# Shaping a minibinder for a putative pre-16S rRNA nuclease

The target is a putative pre-16S rRNA nuclease, or possibly one domain of that protein. The binding site takes in several strands, neighbouring helices and a lysine-rich loop. The binder is a helical miniprotein of 63 residues.

Target sequence: MKFQQIETPIEDSLKGLKANPNIKFLCLDVGKKKIGIATGCFNLAISIPYKVIRNQGREKNVNVIMDICKKIRAENIVIGIPLRDSELETSAQYIIKFAEQLSLSRAKIYFQDESFSSCSAADLLQNTGLSRKKKDSIDDAVAASIILTNFFHRVKNLINT

Starting binder: QRRERAAAFFRSLSEEERAKVLYLMARWVVNGDGEEFRRLAREFFADDEVGEELIRFFLALLQ

The predicted pose of the binder on its target:
């Protein structure tokens, strides 16, 4: 299945998003070892870290993600994809195949370009005065929340044009 | 409603304060380590009502 056949066109969703401002989104930052998960509310353009899961292969991961979607009543999934990374073919192809399996469910799939987004999480925390544990796995969930926030801003900009 | 009040409060924070809240929220929700998040609420907000409102906001997003 090609990239365009997996992703829900934003234009097709704009009317529904305007009509239901409390629509919840899930966002995935898919890594080789771990998947960072965030949730957010489109109308408020706010997201929070939700969970980090171990990457256990696409079938198991899809089941976990769909269970989360059911639990929090999220029908929309944003997936970060590194479109401009020099390793684009390998990483993007893995993410596209994962998204393909998710799209066989009833969830709407969206992609967000997240090239180099891990630098943003580190930058945001640099001057907070918090003791940051480098081996702490929560950075993946924080990265997912940044991806989702950026997605919300992009979509709101499209509505306003 | 509680989500709208918490959202307004969250937007009133500086960019650095929001990042700190999200990081500590992630430690709480992902790792079960909420002690620093509760301490942040006490440090940033002398008023326990504001801290509790922030917690209620995040819990509403998880439901």

Every structure here, and every gain, loss or tie in binding, comes from calculation rather than experiment. Each step makes one mutation in the parent, meaning the best design so far, and is compared with that parent.

## Helices 2 and 4 against the target

What happens with arginine in place of the binder's Tyr23? Predicted binding is weaker, and the parent stays. The tyrosine lies against the target's Leu125, Leu130, Arg132 and Ile138. The arginine variant has no reliable pose, so its contacts are unknown, but this largely nonpolar patch probably suits a ring better than a charged chain.

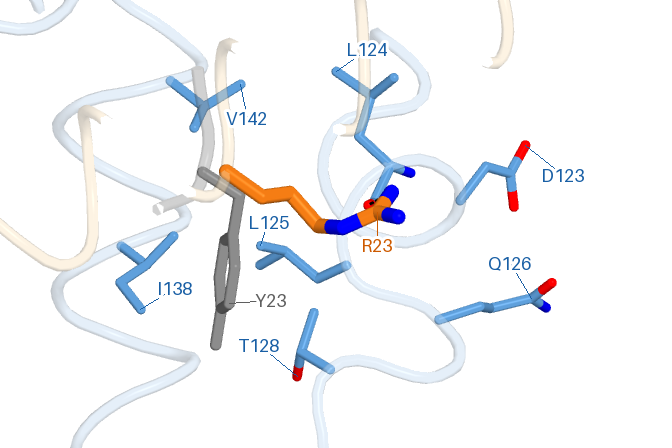
Arginine in place of Tyr23 near the target's Leu124, Leu125 and Ile138, with the old side chain gray, the new one orange and target residues blue. Throughout, dashed lines are the polar contacts of just the one model drawn; some don't hold up in repeat predictions, and the text doesn't count them.

How does arginine fare in place of Leu62, on helix 4? Predicted binding is about the same, so the parent is kept. Leucine rests on the target's Ile48 and Tyr50, which arginine only grazes. Elsewhere, the binder's Val30 loses the target's Lys51 and Val52, while its Tyr23 gains a hydrogen bond to the backbone of Ser131 and its Val29 reaches Pro49. These shifts may cancel, or the leucine's packing may matter little.

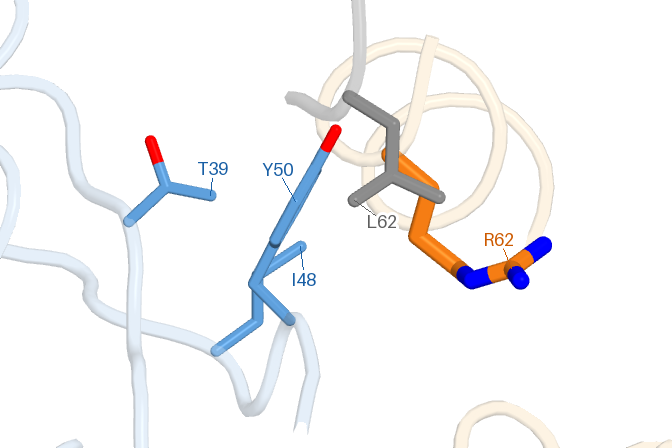
Arginine in place of Leu62, with the target's Thr39, Ile48 and Tyr50.

What about tyrosine in place of Val30? This weakens predicted binding, and valine stays. The small branched side chain nestles among the target's Lys51, Val52 and Ile138. The variant cannot be placed with confidence, so crowding by the larger ring is only a plausible explanation.

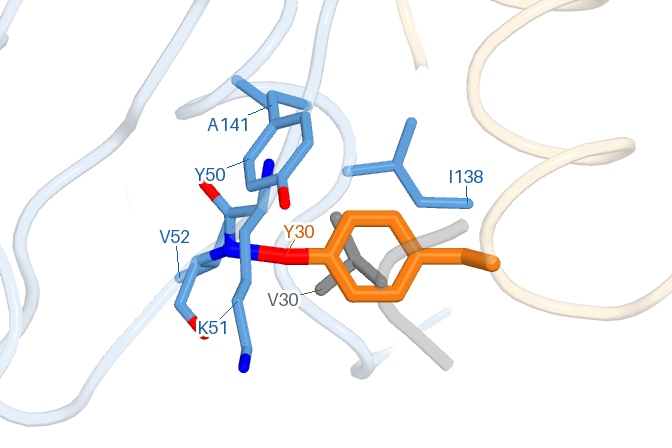
Tyrosine in place of Val30, with the target's Lys51, Val52 and Ile138.

## Helix 1 and the start of the target strand

What does tyrosine do in place of Arg11? Predicted binding becomes much stronger, and this design is the new parent. Arginine merely brushes the target's Leu44 and Ile46. Tyrosine packs against the target's Ala45 and hydrogen-bonds to its backbone, while the binder's Leu61 gains contact with Cys41. A rigid ring with a polar tip seems well matched to a spot that offers both nonpolar surface and an available backbone group.

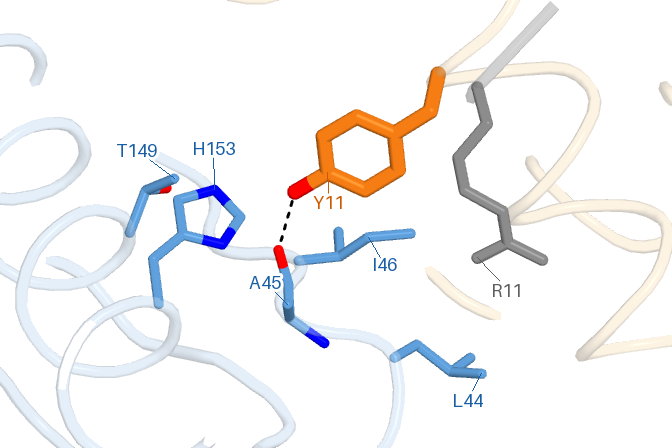
Tyrosine in place of Arg11, with the target's Leu44, Ala45, Ile46 and His153.

## Across the central binding face

With Tyr11 present, how does arginine do in place of Tyr23? The result is weaker predicted binding, and the parent is unchanged. Tyrosine covers the target's Leu125, Leu130 and Ile138. Arginine keeps Leu125, touches Thr128 and forms a salt bridge with Asp139, but gives up the other two. The binder's Lys20 and Leu24 also lose the target's Leu130. The charge pair apparently cannot repay the lost packing.

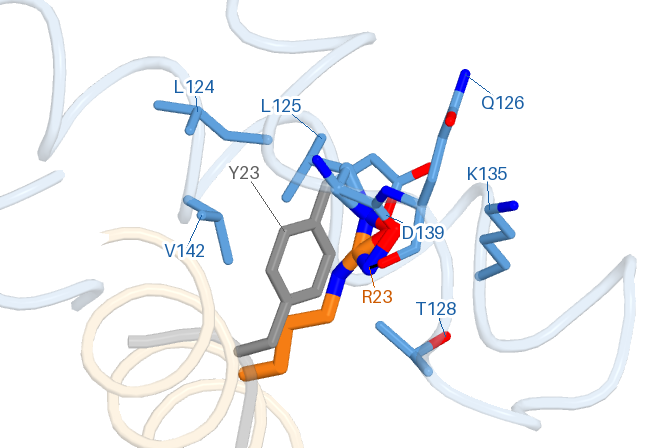
Arginine in place of Tyr23, with the target's Leu125, Thr128 and Asp139.

What follows from proline in place of Leu61? Predicted binding is far weaker, so leucine remains. It sits against the target's Gly40, Cys41 and Ile48, and the proline variant yields no trustworthy pose. Proline has a shorter reach and no backbone amide hydrogen, so it may both remove that packing and distort the end of helix 4.

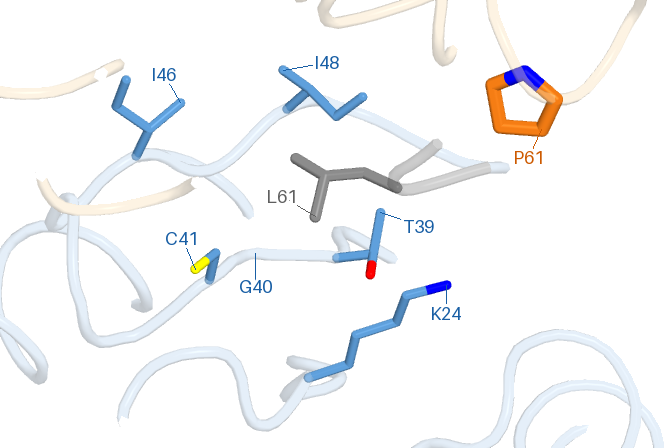
Proline in place of Leu61, overlaid on the parent's pose, with the target's Gly40, Cys41 and Ile48.

And phenylalanine in place of Leu62? The variant is predicted to bind much more weakly and is set aside. Leucine touches the target's Ile48 and Tyr50, whereas phenylalanine leaves the binder without a dependable pose. Since arginine is tolerated here, the likelier problem is the stiff, bulky ring rather than the loss of leucine.

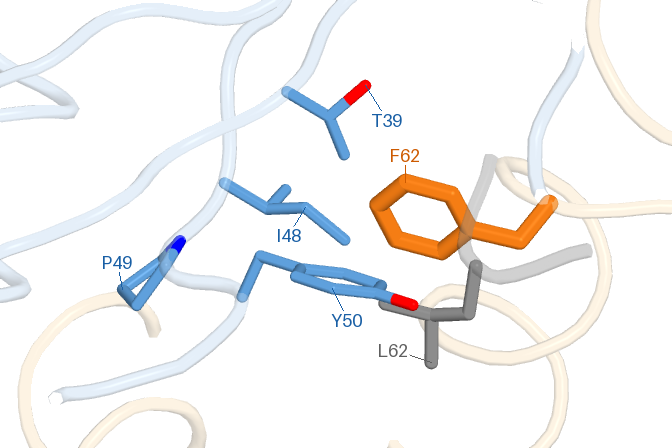
Phenylalanine in place of Leu62, with the target's Ile48, Pro49 and Tyr50.

What is the effect of alanine in place of Met25? Much weaker binding is predicted, and methionine stays. It reaches the target's Ile48, which helix 4 also covers. The alanine variant has no convincing pose. A lone methyl group may leave a hollow in this nonpolar cluster, or loosen the binder's own core.

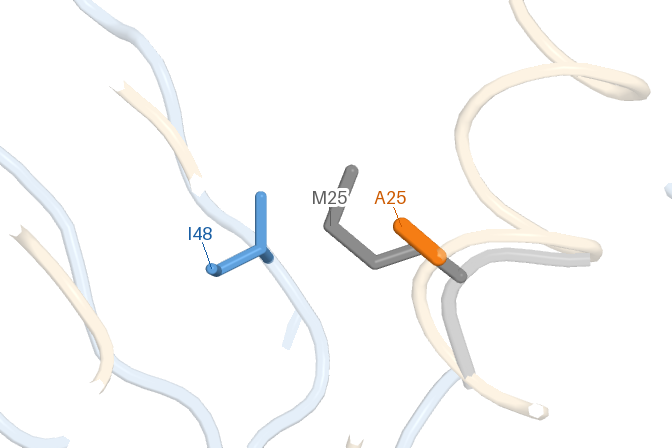
Alanine in place of Met25, with the target's Ile48.

How does aspartate perform in place of Arg27? Predicted binding falls sharply, and the parent stands. Arginine lies on the target's Ile138, while aspartate instead meets Lys134 in a salt bridge. The binder's Asp33 also pairs with that lysine, its Asn31 hydrogen-bonds to Ser137 and its Tyr23 touches Thr128, although its Lys20 loses Leu130. These contacts do not readily explain so large a drop. Exposed salt bridges often contribute little, because water competes for both charges.

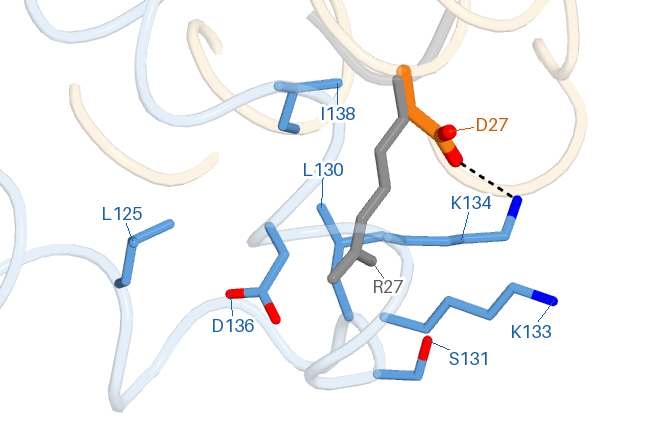
Aspartate in place of Arg27, with the target's Lys134, Asp136 and Ile138.

What comes of leucine in place of Phe57? Predicted binding is stronger, and Leu57 joins Tyr11 in the parent. Phenylalanine touches the target's Cys41, Leu44 and Ile46, and leucine keeps only Leu44 and Ile46. The smaller side chain may settle more comfortably there, though the contacts alone do not account for the gain.

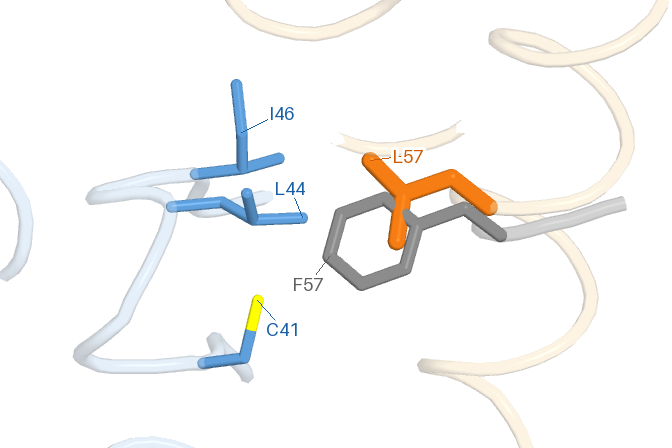
Leucine in place of Phe57, with the target's Cys41, Leu44 and Ile46.

## The lysine-rich loop and the strand beside it

What changes with methionine in place of Arg27? Predicted binding weakens, so arginine is retained. In this parent it scarcely reaches the target's Ile138, whereas methionine packs against both Ile138 and Lys134. The binder's Tyr23 gains Leu130 and Lys135, but its Glu16 loses Asn127 and its Lys20 loses Thr128 and Leu130. Both replacements for Arg27 engage Lys134 and part Lys20 from Leu130, which suggests that they shift the loop unfavorably against helix 2.

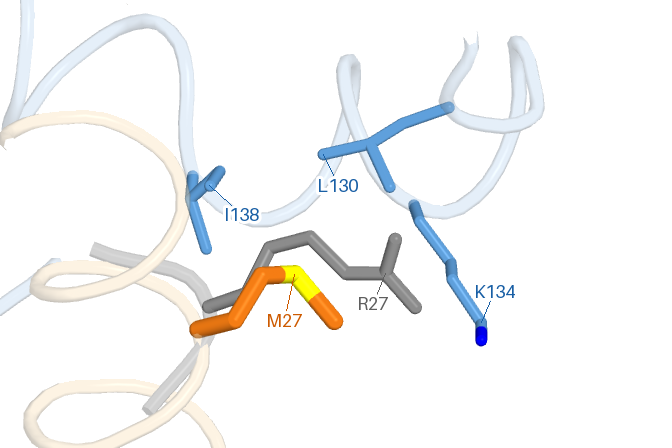
Methionine in place of Arg27, with the target's Leu130, Lys134 and Ile138.

On the parent carrying Tyr11 and Leu57, what does tyrosine do in place of Val30? It makes predicted binding far weaker and is not kept. Valine's packing on the target's Lys51 and Val52 gives way to packing on Tyr50 and hydrogen bonds to the backbone of Tyr50 and Lys51, while the Ile138 contact survives. The binder's Tyr11, Leu22 and Tyr23 gain contacts, but its Val29 loses Tyr50, its Leu57 loses Ile46 and its Ala60 loses a backbone hydrogen bond to Lys24. Such widespread changes suggest that the ring nudges the whole binder out of position.

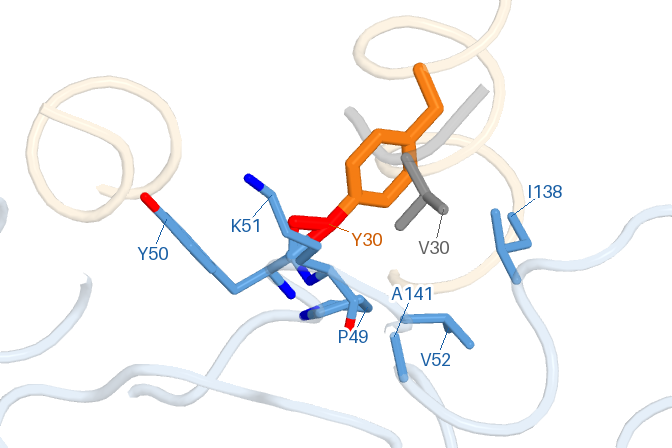
Tyrosine in place of Val30, with the target's Tyr50, Lys51, Val52 and Ile138.

How about tyrosine in place of Phe58? Predicted binding is much weaker, and phenylalanine stays. It spans the target's Ile46 and Ile48. Tyrosine keeps Ile48 and hydrogen-bonds to the backbone of Pro49, but lets go of Ile46. The binder's Ala7, Tyr11 and Glu16 lose Ile46, Ala45 and Asn127 respectively, despite new contacts around the target's Leu130 and Pro49. Making room for the hydroxyl may pull helix 1 away from the strand.

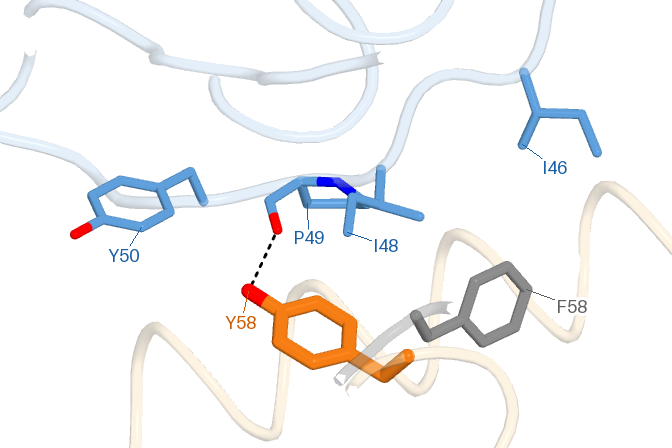
Tyrosine in place of Phe58, with the target's Ile46, Ile48 and Pro49.

## The binder loop before helix 4

What happens with threonine in place of the binder's Asp48? Stronger binding is predicted, and the mutation is carried forward. Neither side chain makes lasting contact with the target, so the interface offers no direct explanation. Removing a negative charge or altering the loop's shape might help indirectly.

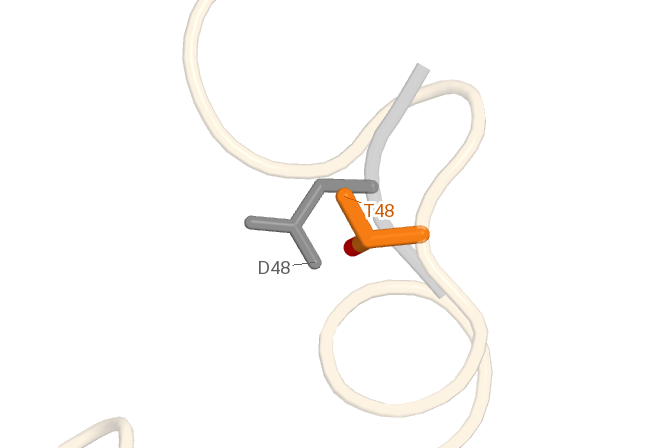
Threonine in place of the binder's Asp48, with no target residue near enough to be drawn.

## The Leu125 patch and the Cys41 strand

With Thr48 added, how does arginine fare in place of Tyr23? Predicted binding is weaker, and the parent holds. Here tyrosine packs on the target's Leu125, Ile138 and Val142 and hydrogen-bonds to Asp139. Arginine touches Leu125 and Leu130 and forms a salt bridge with Asp139, but leaves Ile138 and Val142. The binder's Lys20 and Leu24 also lose their hold around the target's Leu130. Tyrosine seems to serve the acid and its nonpolar surroundings at once.

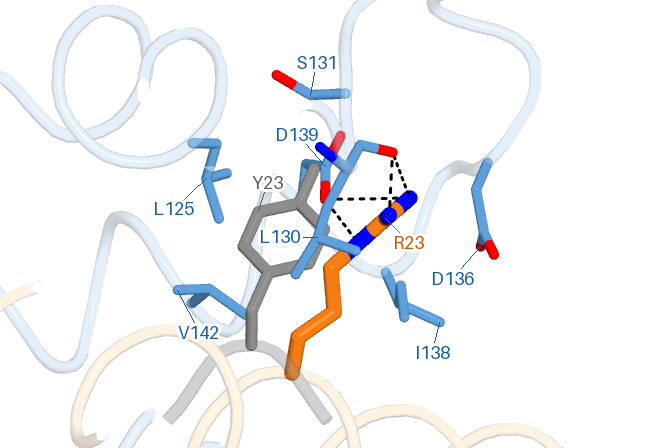
Arginine in place of Tyr23, with the target's Leu125, Ile138, Asp139 and Val142.

What does proline do in place of Leu61 on this parent? Predicted binding drops steeply, and leucine is kept. Besides packing on the target's Gly40, Cys41 and Ile48, Leu61 now makes a backbone hydrogen bond with Thr39. No credible pose emerges with proline, whose constrained ring probably disturbs both the packing and the local backbone.

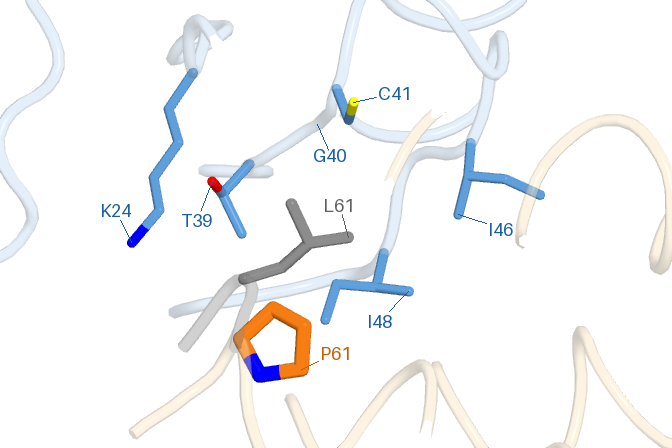
Proline in place of Leu61, overlaid on the parent's pose, with the target's Thr39, Gly40, Cys41 and Ile48.

## The resulting design

The best design carries Tyr11, Thr48 and Leu57. Its predicted binding is much stronger than that of the starting binder, and its interface is modelled with confidence.

Final binder: QRRERAAAFFYSLSEEERAKVLYLMARWVVNGDGEEFRRLAREFFADTEVGEELIRLFLALLQ

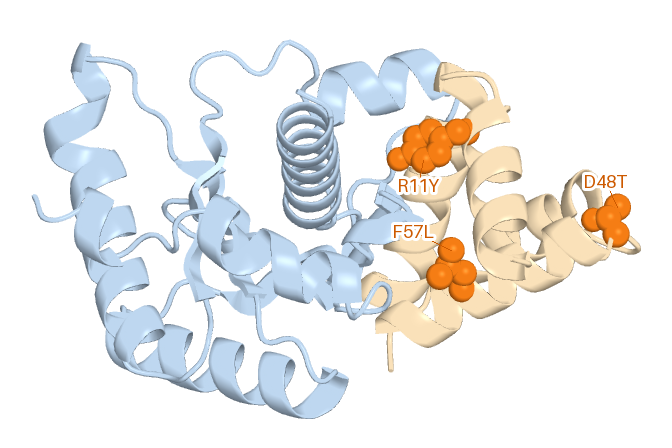
The final complex, with the target pale blue, the binder pale orange and the side chains that differ from the start as orange spheres.

## What this target wants from a binder

The predictions favor close nonpolar cover over the target's Leu44, Ile46 and Ile48. On the binder, that means a long side chain such as Met25, an unhydroxylated ring at Phe58, leucine at 61, and leucine rather than phenylalanine at 57. They also favor tyrosine at 11 and 23, where a ring can pack while its hydroxyl finds the target's Ala45 backbone or Asp139.

Beside the target's loop, compact Val30 is preferred to tyrosine, and Arg27 to aspartate or methionine. In the final model, that arginine pairs with the target's Asp136 and hydrogen-bonds to the backbone of Ser131. Binder position 62 accepts leucine or arginine, and threonine is favored over aspartate at 48, away from the interface.

The predictions argue against proline at binder position 61, alanine at 25, the rings tried at 30 and 62, and giving up established packing for a new salt bridge or hydrogen bond.